# Fitting an antibody to a blue-light sensor

The binder covers a helix and the neighbouring strands of a BLUF protein (sensor of blue light using FAD) from Erythrobacteraceae, a surface that mixes charged and hydrophobic side chains.

Target sequence: MERLIYTSTAAENLSSPDVFAIVAQSERNNSASGIGGFLIHSGGRFLQLLEGPALRLEALMAEIEADARHHGVEVIYRAPAEETWFPDWDMKPLISFSGTPGLEELREVLAEKDPSGEIMGHVLSFLEGPAPR

Starting antibody Fv: VH: EVQLVESGGGLVQPGGSLRLSCAASGFTFSSYSMHWVRQAPGKGLEWVASIWVRYSITYYADSVKGRFTISADTSKNTAYLQMNSLRAEDTAVYYCARIDFTSGKVTGFDYWGQGTLVTVSS VL: DIQMTQSPSSLSASVGDRVTITCRASQSVSNDLAWYQQKPGKAPKLLIYSDTTLQSGVPSRFSGSRSGTDFTLTISSLQPEDFATYYCQQLYQIPATFGEGTKVEIK

Computed backbone of the complex, before any changes:
Amino acid sequence: MERLIYTSTAAENLSSPDVFAIVAQSERNNSASGIGGFLIHSGGRFLQLLEGPALRLEALMAEIEADARHHGVEVIYRAPAEETWFPDWDMKPLISFSGTPGLEELREVLAEKDPSGEIMGHVLSFLEGPAPR
Amino acid sequence: EVQLVESGGGLVQPGGSLRLSCAASGFTFSSYSMHWVRQAPGKGLEWVASIWVRYSITYYADSVKGRFTISADTSKNTAYLQMNSLRAEDTAVYYCARIDFTSGKVTGFDYWGQGTLVTVSS
Amino acid sequence: DIQMTQSPSSLSASVGDRVTITCRASQSVSNDLAWYQQKPGKAPKLLIYSDTTLQSGVPSRFSGSRSGTDFTLTISSLQPEDFATYYCQQLYQIPATFGEGTKVEIK
């Protein structure tokens, strides 16, 4: 019943296999909990959109906050959700290790579901934002 | 040991205000959500409000929305319930409680305070 | 809002009896259901969460089960300390609603 976006900073020396392991764990957990969304890894940072029941999101966020593979978890968006926008996405990885992730599928979904462009705005701002170093 | 201690209850006239406190100890307060549950005399339990402490995200029952405000002060490990425009039907014992998310799953209210009585009567 | 219909509202039983209390959710709550025990003048105590998982320190005579939106608390052999009021609560959706309670009294 809620939709939430958080950002975080990846731990130093996080490898590509570590990122894939995070994705695989999220897909398993989200499927079992009725939580959907997507994950972006770019510039040493994460952005994740999560949608699902409020208390289940709180439980998942407690695990996310305790995860040593990142730090600086910040919720940048939260709104009530009357319907799921990503019913077929338990957790969709939008990941690039060499550049900007491809967003075509996300744009298609959001063009229909979020015509105001608020969610895509958060994604684009994240991708243009300060890179750690 | 986990402890939750409510205070601030008392007798108040209709239309008045009270502020309840829930002092927490024995756990990392900012990592939990805090809830208020009330029980009118001889009646069942009614969920009232919650706060996701770390992000200050709040939820309210329709019966109190616009009149009650839940908040938290992490420096004091204390949650608050500001109750305004009180009505006779708000008369109840008010409990604070927490949800345990240690398993990464929704569990239940594993710890409750002792409760504080609020009586709204002319 | 999800309504929790709890039955019976009260029952009388003797020590050693098997007691069954039911709770029906007005819609799916998955397994996000908890059971509480409350004695007069005391705060509720968590017995069971996630519909079937026993809280630490709760005696094994308590058990929970689920069939669809119907949830059951069973006390296999009632003890003197089990005379209390019992509540179910759904934790799937805000507001996290309770059942109206079942008072278990000595016969």
């Amino acid at each position: 019943m809620e939709r939430l976006i958080y950002t975080s900073t990846a731990a130093e020396n996080l490898s590509s296999p570590d990122v894939f392991a995070i994705v695989a764990q999220s897909e398993r957990n989200n499927s079992a909990s009725g939580i959907g969304g997507f994950l972006i890894h770019s510039g040493g940072r994460f952005l994740q959109l999560l949608e699902g029941p409020a208390l289940r999101l709180e439980a998942l966020m407690a695990e996310i906050e305790a995860d040593a593979r990142h730090h600086g978890v910040e919720v940048i968006y939260r709104a009530p959700a009357e319907e799921t926008w990503f019913p077929d996405w338990d957790m969709k990885p939008l990941i690039s290790f060499s550049g900007t992730p491809g967003l075509e599928e996300l744009r298609e979904v959001l063009a229909e579901k979020d015509p105001s462009g608020e969610i895509m705005g958060h994604v684009l701002s994240f991708l243009e934002g300060p890179a750690p170093r | 040991e986990v402890q939750l201690v409510e205070s601030g209850g008392g007798l108040v006239q209709p239309g008045g205000s009270l502020r309840l406190s829930c002092a927490a100890s024995g756990f990392t307060f900012s990592s939990y959500s805090m809830h208020w549950v009330r029980q009118a005399p001889g009646k069942g339990l009614e969920w009232v409000a919650s706060i996701w402490v770390r992000y200050s995200i709040t939820y309210y029952a329709d019966s109190v929305k616009g009149r009650f405000t839940i908040s938290a002060d992490t420096s004091k490990n204390t949650a608050y319930l500001q109750m305004n425009s009180l009505r006779a039907e708000d008369t109840a014992v008010y409990y604070c409680a927490r949800i345990d998310f240690t398993s990464g799953k929704v569990t239940g209210f594993d710890y409750w305070g002792q409760g504080t009585l609020v009586t709204v009567s002319s | 809002d999800i309504q929790m219909t709890q039955s019976p509202s009260s029952l009388s039983a003797s020590v050693g009896d098997r007691v069954t209390i039911t709770c029906r959710a007005s819609q799916s709550v998955s397994n996000d259901l908890a059971w509480y025990q409350q004695k007069p003048g005391k705060a509720p105590k968590l017995l069971i969460y996630s519909d079937t998982t026993l809280q630490s320190g709760v005696p094994s005579r308590f058990s929970g089960s689920r069939s669809g939106t119907d949830f059951t608390l069973t006390i296999s052999s009632l003890q003197p300390e089990d005379f209390a009021t019992y509540y179910c609560q759904q934790l799937y959706q805000i507001p996290a609603t309770f059942g109206e309670g079942t008072k278990v009294e000595i016969k």

H: and L: mark the binder's heavy and light chains, each numbered sequentially, and unprefixed residues belong to the target. Every structure, gain, loss and neutral effect here is computed rather than measured. Each round modifies the current lead, the best design so far.

## Round 1: H:I99->L

Does it matter where this CDR-H3 side chain branches?

Result: Computed binding stays about level. Isoleucine and leucine both rest against L55, which seems to accept either shape. The starting design remains the current lead.

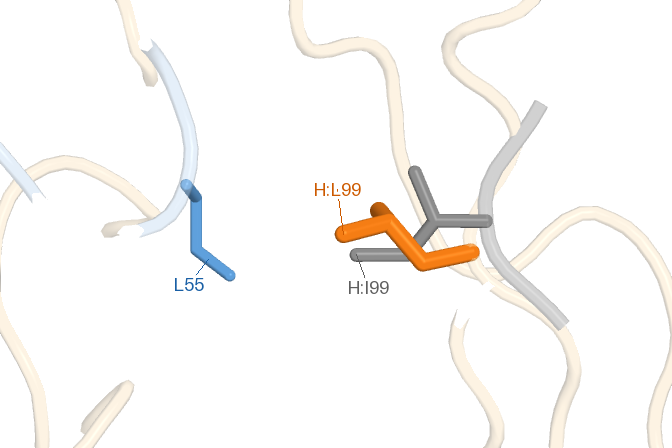
H:I99->L beside L55, with the old side chain gray, the new one orange and the target blue. Only one of the repeated predictions is pictured each time, with dashes for its possible hydrogen bonds; some don't hold up in repeat predictions, and the text doesn't count them.

## Round 2: H:S103->D / H:V106->Y

What do an acid and an aromatic ring do in CDR-H3?

Result: The pair is predicted to be harmful and is dropped. H:D103 gains a backbone hydrogen bond to E63, and H:Y106 reaches E58 and A59. However, the valine's contact with R56 disappears, and H:I99 and L:L91 lose L55. The larger ring may disturb packing there, or the aspartate may repel E63.

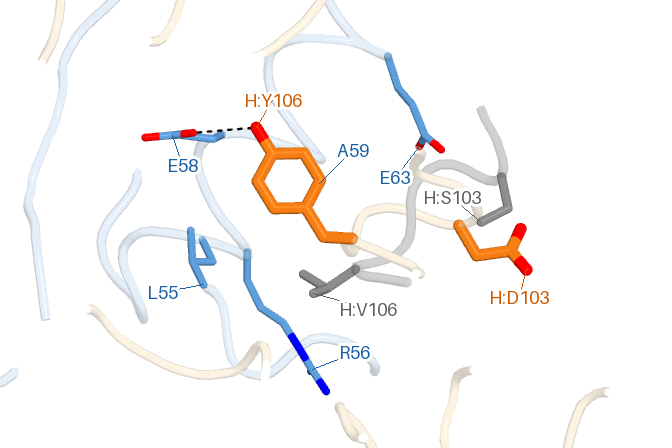
H:S103->D / H:V106->Y with L55, R56, E58, A59 and E63.

## Round 3: H:I99->L / L:S30->D

What if the leucine returns alongside an acid in CDR-L1?

Result: Computed binding goes up, and both replacements enter the current lead. H:L99 still touches L55, while L:D30 trades serine's hydrogen bond to R56 for packing and a salt bridge. Since the leucine alone is neutral, this charge pairing probably supplies the gain.

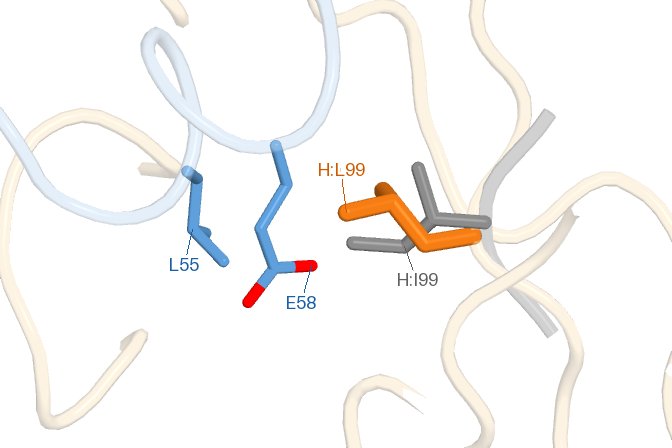
H:I99->L with L55 and E58.

## Round 4: H:Y59->R

How does arginine compare with tyrosine at this CDR-H2 position?

Result: It is predicted to strengthen binding and is kept. The tyrosine lies against E2 and A54, whereas H:R59 forms salt bridges with E2 and E58. Their attraction apparently outweighs repulsion from nearby R78.

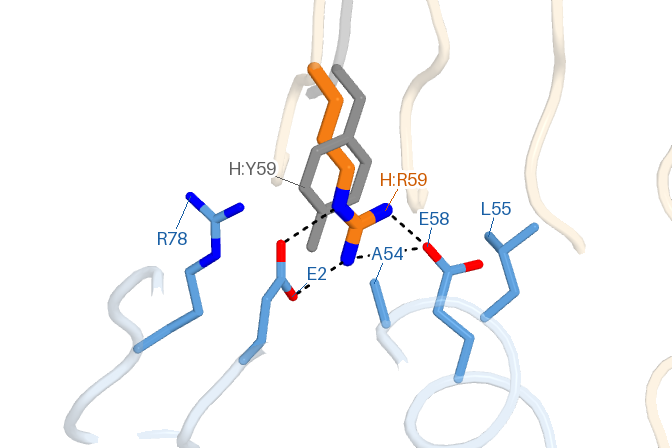
H:Y59->R among E2, A54, E58 and R78.

## Round 5: H:R59->M / H:G104->V

What follows if that arginine becomes methionine and a CDR-H3 glycine becomes valine?

Result: Computed binding goes down sharply, so the current lead stands. The binder cannot be placed reliably, leaving no new contacts to interpret. Methionine cannot form salt bridges, but neither can the tolerated tyrosine. Valine might crowd A59, L60 and E63, which the glycine skims, although neither replacement is tested alone.

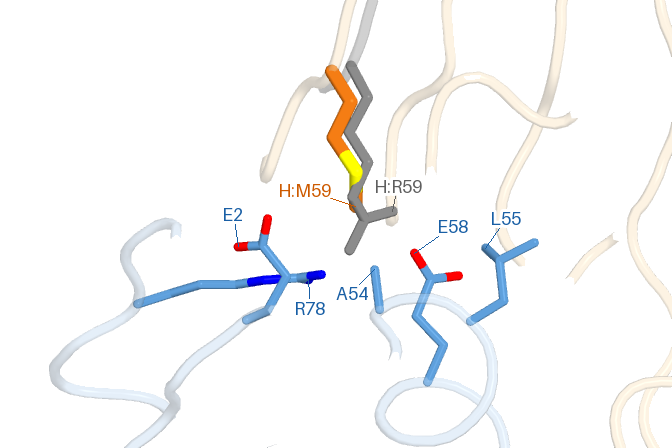
H:R59->M with E2, E58 and R78.

## Round 6: H:Y55->I / H:I57->L

How does CDR-H2 fare with aliphatic side chains at both positions?

Result: This is predicted to weaken binding greatly, and neither replacement stays. H:Y55 covers M61, E65 and V75 and hydrogen-bonds to E65, while isoleucine only grazes E65 and V75. H:W52 also loses L4. Because H:L57 preserves the contact with R78, the missing tyrosine is the likelier cause.

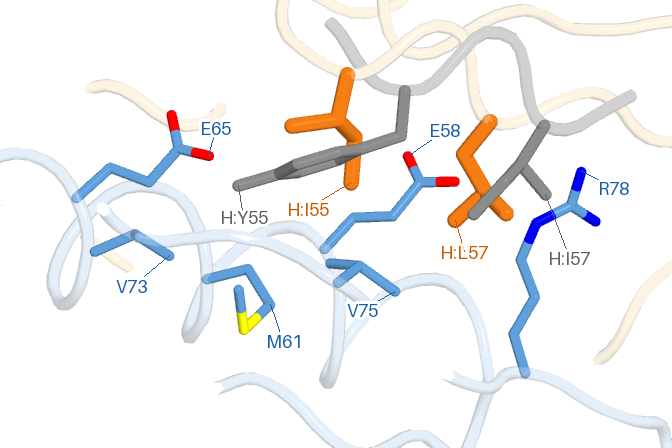
H:Y55->I / H:I57->L with M61, E65, V75 and R78.

## Round 7: L:D30->N / L:Y92->K

What happens with an amide and a lysine in the light chain?

Result: Computed binding goes down, and the pair is set aside. Neutral L:N30 loses the salt bridge to R56. L:K92 still touches P53 but gives up the tyrosine's packing against R56. Both replacements make the arginine's surroundings less negative, which plausibly adds to the cost.

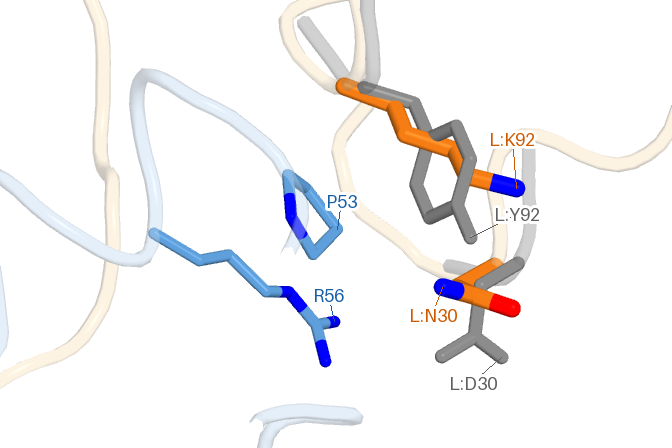
L:D30->N / L:Y92->K near P53 and R56.

## Round 8: H:F101->Y / L:I94->L

Do an added hydroxyl and a shifted methyl group make a difference?

Result: Together they are predicted to be helpful, and both join the current lead. H:Y101 retains the ring's packing against E58, A59 and A62 and adds a hydrogen bond to E58. L:L94 meets L55 as isoleucine does. The hydrogen bond is a reasonable explanation, but the contributions cannot be separated.

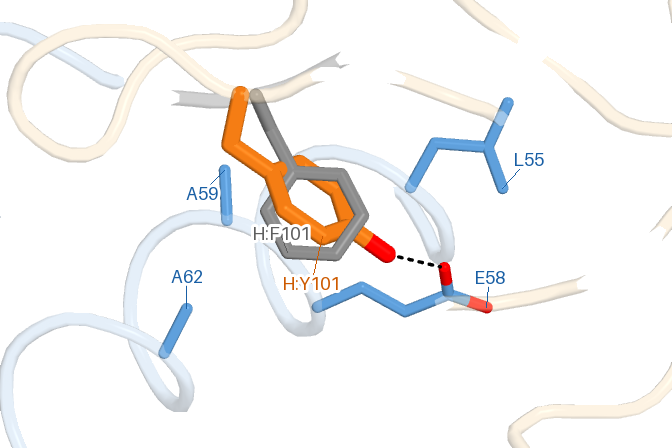
H:F101->Y with L55, E58, A59 and A62.

## Round 9: L:Q93->L

What does leucine do in place of this CDR-L3 glutamine?

Result: Computed binding hardly moves, so the glutamine stays. It has no lasting target contact, whereas leucine reaches M1 and P53, and L:L94 picks up A54. The contacts do not explain why this extra packing brings no gain.

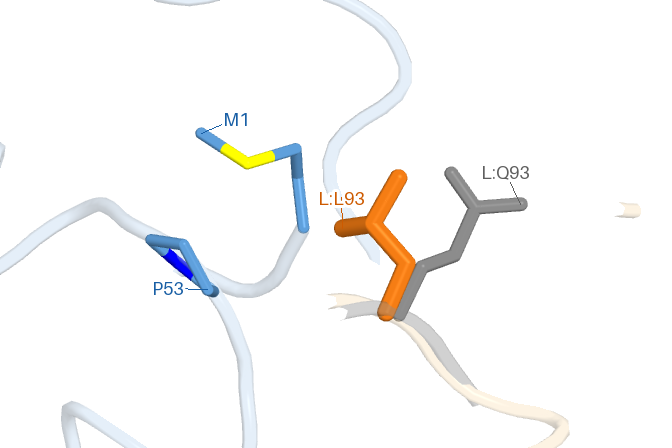
L:Q93->L beside M1 and P53.

## Round 10: H:T107->L

And what about leucine for a CDR-H3 threonine?

Result: The replacement is predicted to be harmless, though no better, and is not adopted. Neither side chain steadily touches the target. Elsewhere, L:L94 gains A54 and H:Y101 loses its hydrogen bond to E58, a reason for caution in crediting that bond in round 8.

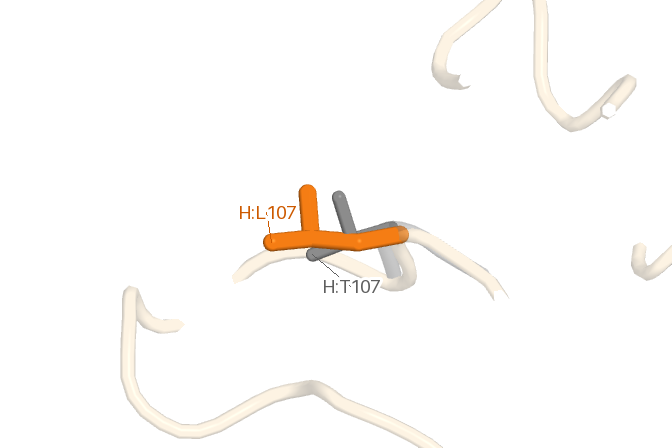
H:T107->L, with no target residue near enough to draw.

## Round 11: H:T107->L / L:Q93->L

Do these leucines behave differently together?

Result: Computed binding is again about the same, and the current lead holds. L:L93 meets M1 and P53, L:L94 meets A54, and H:L107 finds no steady partner. There is no sign of cooperation.

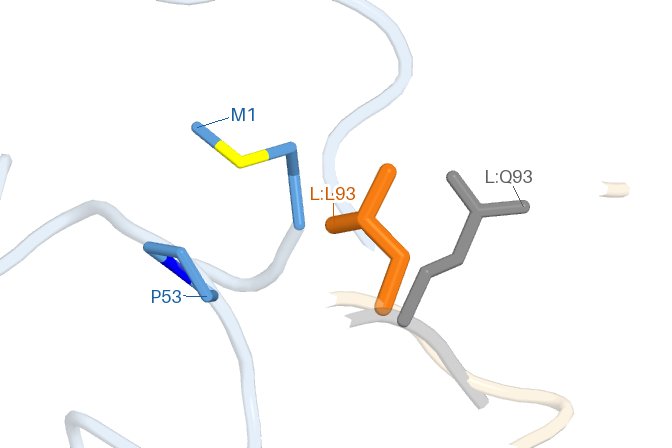
L:Q93->L with M1 and P53.

## Round 12: H:Y101->N / H:V106->D

How do small polar side chains in CDR-H3 suit the helix?

Result: They are predicted to weaken binding and are discarded. Of the tyrosine's partners, H:N101 keeps only A59. H:D106 merely brushes L55 and A59, where valine sits against L55 and R56. The backbone hydrogen bond from H:G104 to E63 also goes. Poorer coverage of the helix probably accounts for the decline.

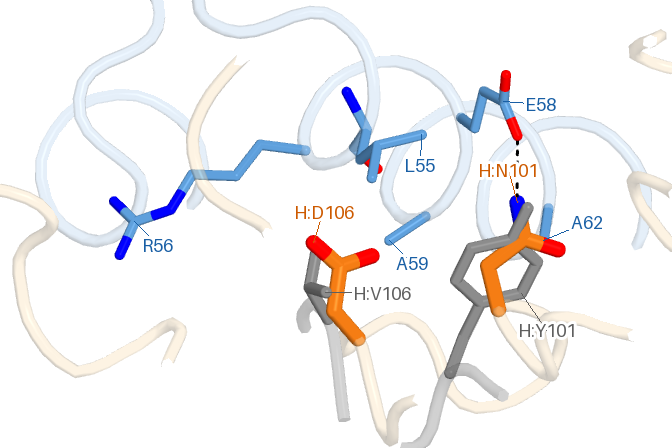
H:Y101->N / H:V106->D with L55, R56, E58, A59 and A62.

## Round 13: H:R54->Y / L:N31->R

What if CDR-H2 gives up an arginine and CDR-L1 receives one?

Result: Computed binding goes down, leaving the current lead unchanged. H:R54 forms a salt bridge with E65, which tyrosine scarcely reaches. L:R31, like the asparagine, only skirts R56. The lost bridge is a likely cause, though positive charge near R56 may contribute.

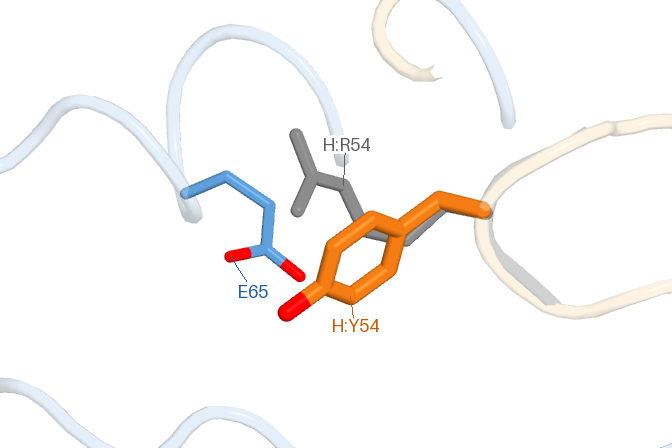
H:R54->Y beside E65.

## Round 14: H:R59->Y / H:Y101->I

What comes of restoring the CDR-H2 tyrosine while placing isoleucine in CDR-H3?

Result: The combination is predicted to be harmful and is not kept. H:Y59 touches E2, A54 and R78 but forfeits the salt bridges, reversing round 4. H:I101 keeps the ring's packing partners without hydrogen-bonding to E58, and H:G104 loses its bond to E63. The reversal probably matters, while isoleucine's share is unclear.

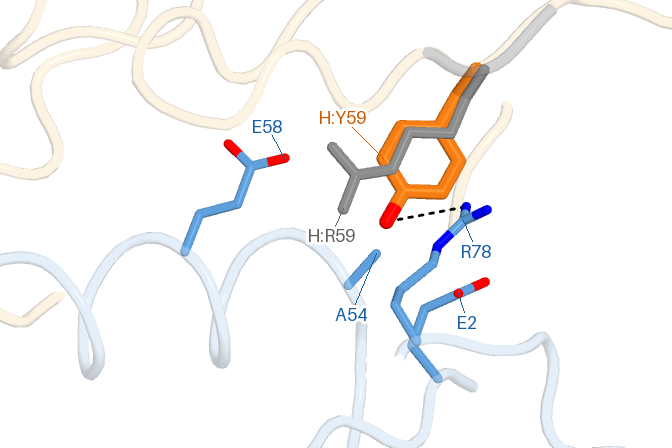
H:R59->Y with E2, A54, E58 and R78.

## What the target wants

The best design comes from round 8 and carries H:Y59->R / H:I99->L / H:F101->Y / L:S30->D / L:I94->L. Its computed binding is far above that of the start, and its interface is modelled with confidence.

Final sequence: VH: EVQLVESGGGLVQPGGSLRLSCAASGFTFSSYSMHWVRQAPGKGLEWVASIWVRYSITRYADSVKGRFTISADTSKNTAYLQMNSLRAEDTAVYYCARLDYTSGKVTGFDYWGQGTLVTVSS VL: DIQMTQSPSSLSASVGDRVTITCRASQSVDNDLAWYQQKPGKAPKLLIYSDTTLQSGVPSRFSGSRSGTDFTLTISSLQPEDFATYYCQQLYQLPATFGEGTKVEIK

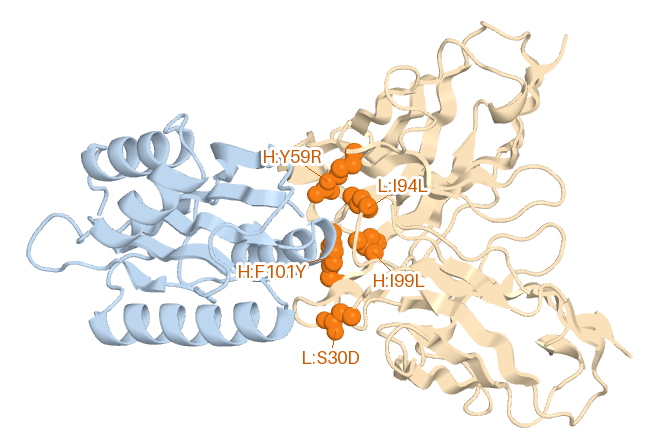
The whole final complex, with the target pale blue, the binder pale orange and the replaced side chains as orange spheres.

The predictions favor complementary charges: H:R59 facing E2 and E58, H:R54 facing E65, and the acids L:D30 and L:D32 facing R56. They also favor keeping aromatic rings, with H:W52 and H:Y55 around M61, H:Y101 along the helix, and L:Y92 over P53 and R56. L55 appears to suit a surround of moderately sized aliphatic side chains, here H:L99, H:V106, L:L91 and L:L94.

Although the evidence comes from paired replacements, the predictions argue against removing those charges, shrinking H:Y55 or H:Y101, making H:V106 bulky or acidic, and possibly enlarging H:G104. Leucine in place of L:Q93 or H:T107 offers no computed advantage.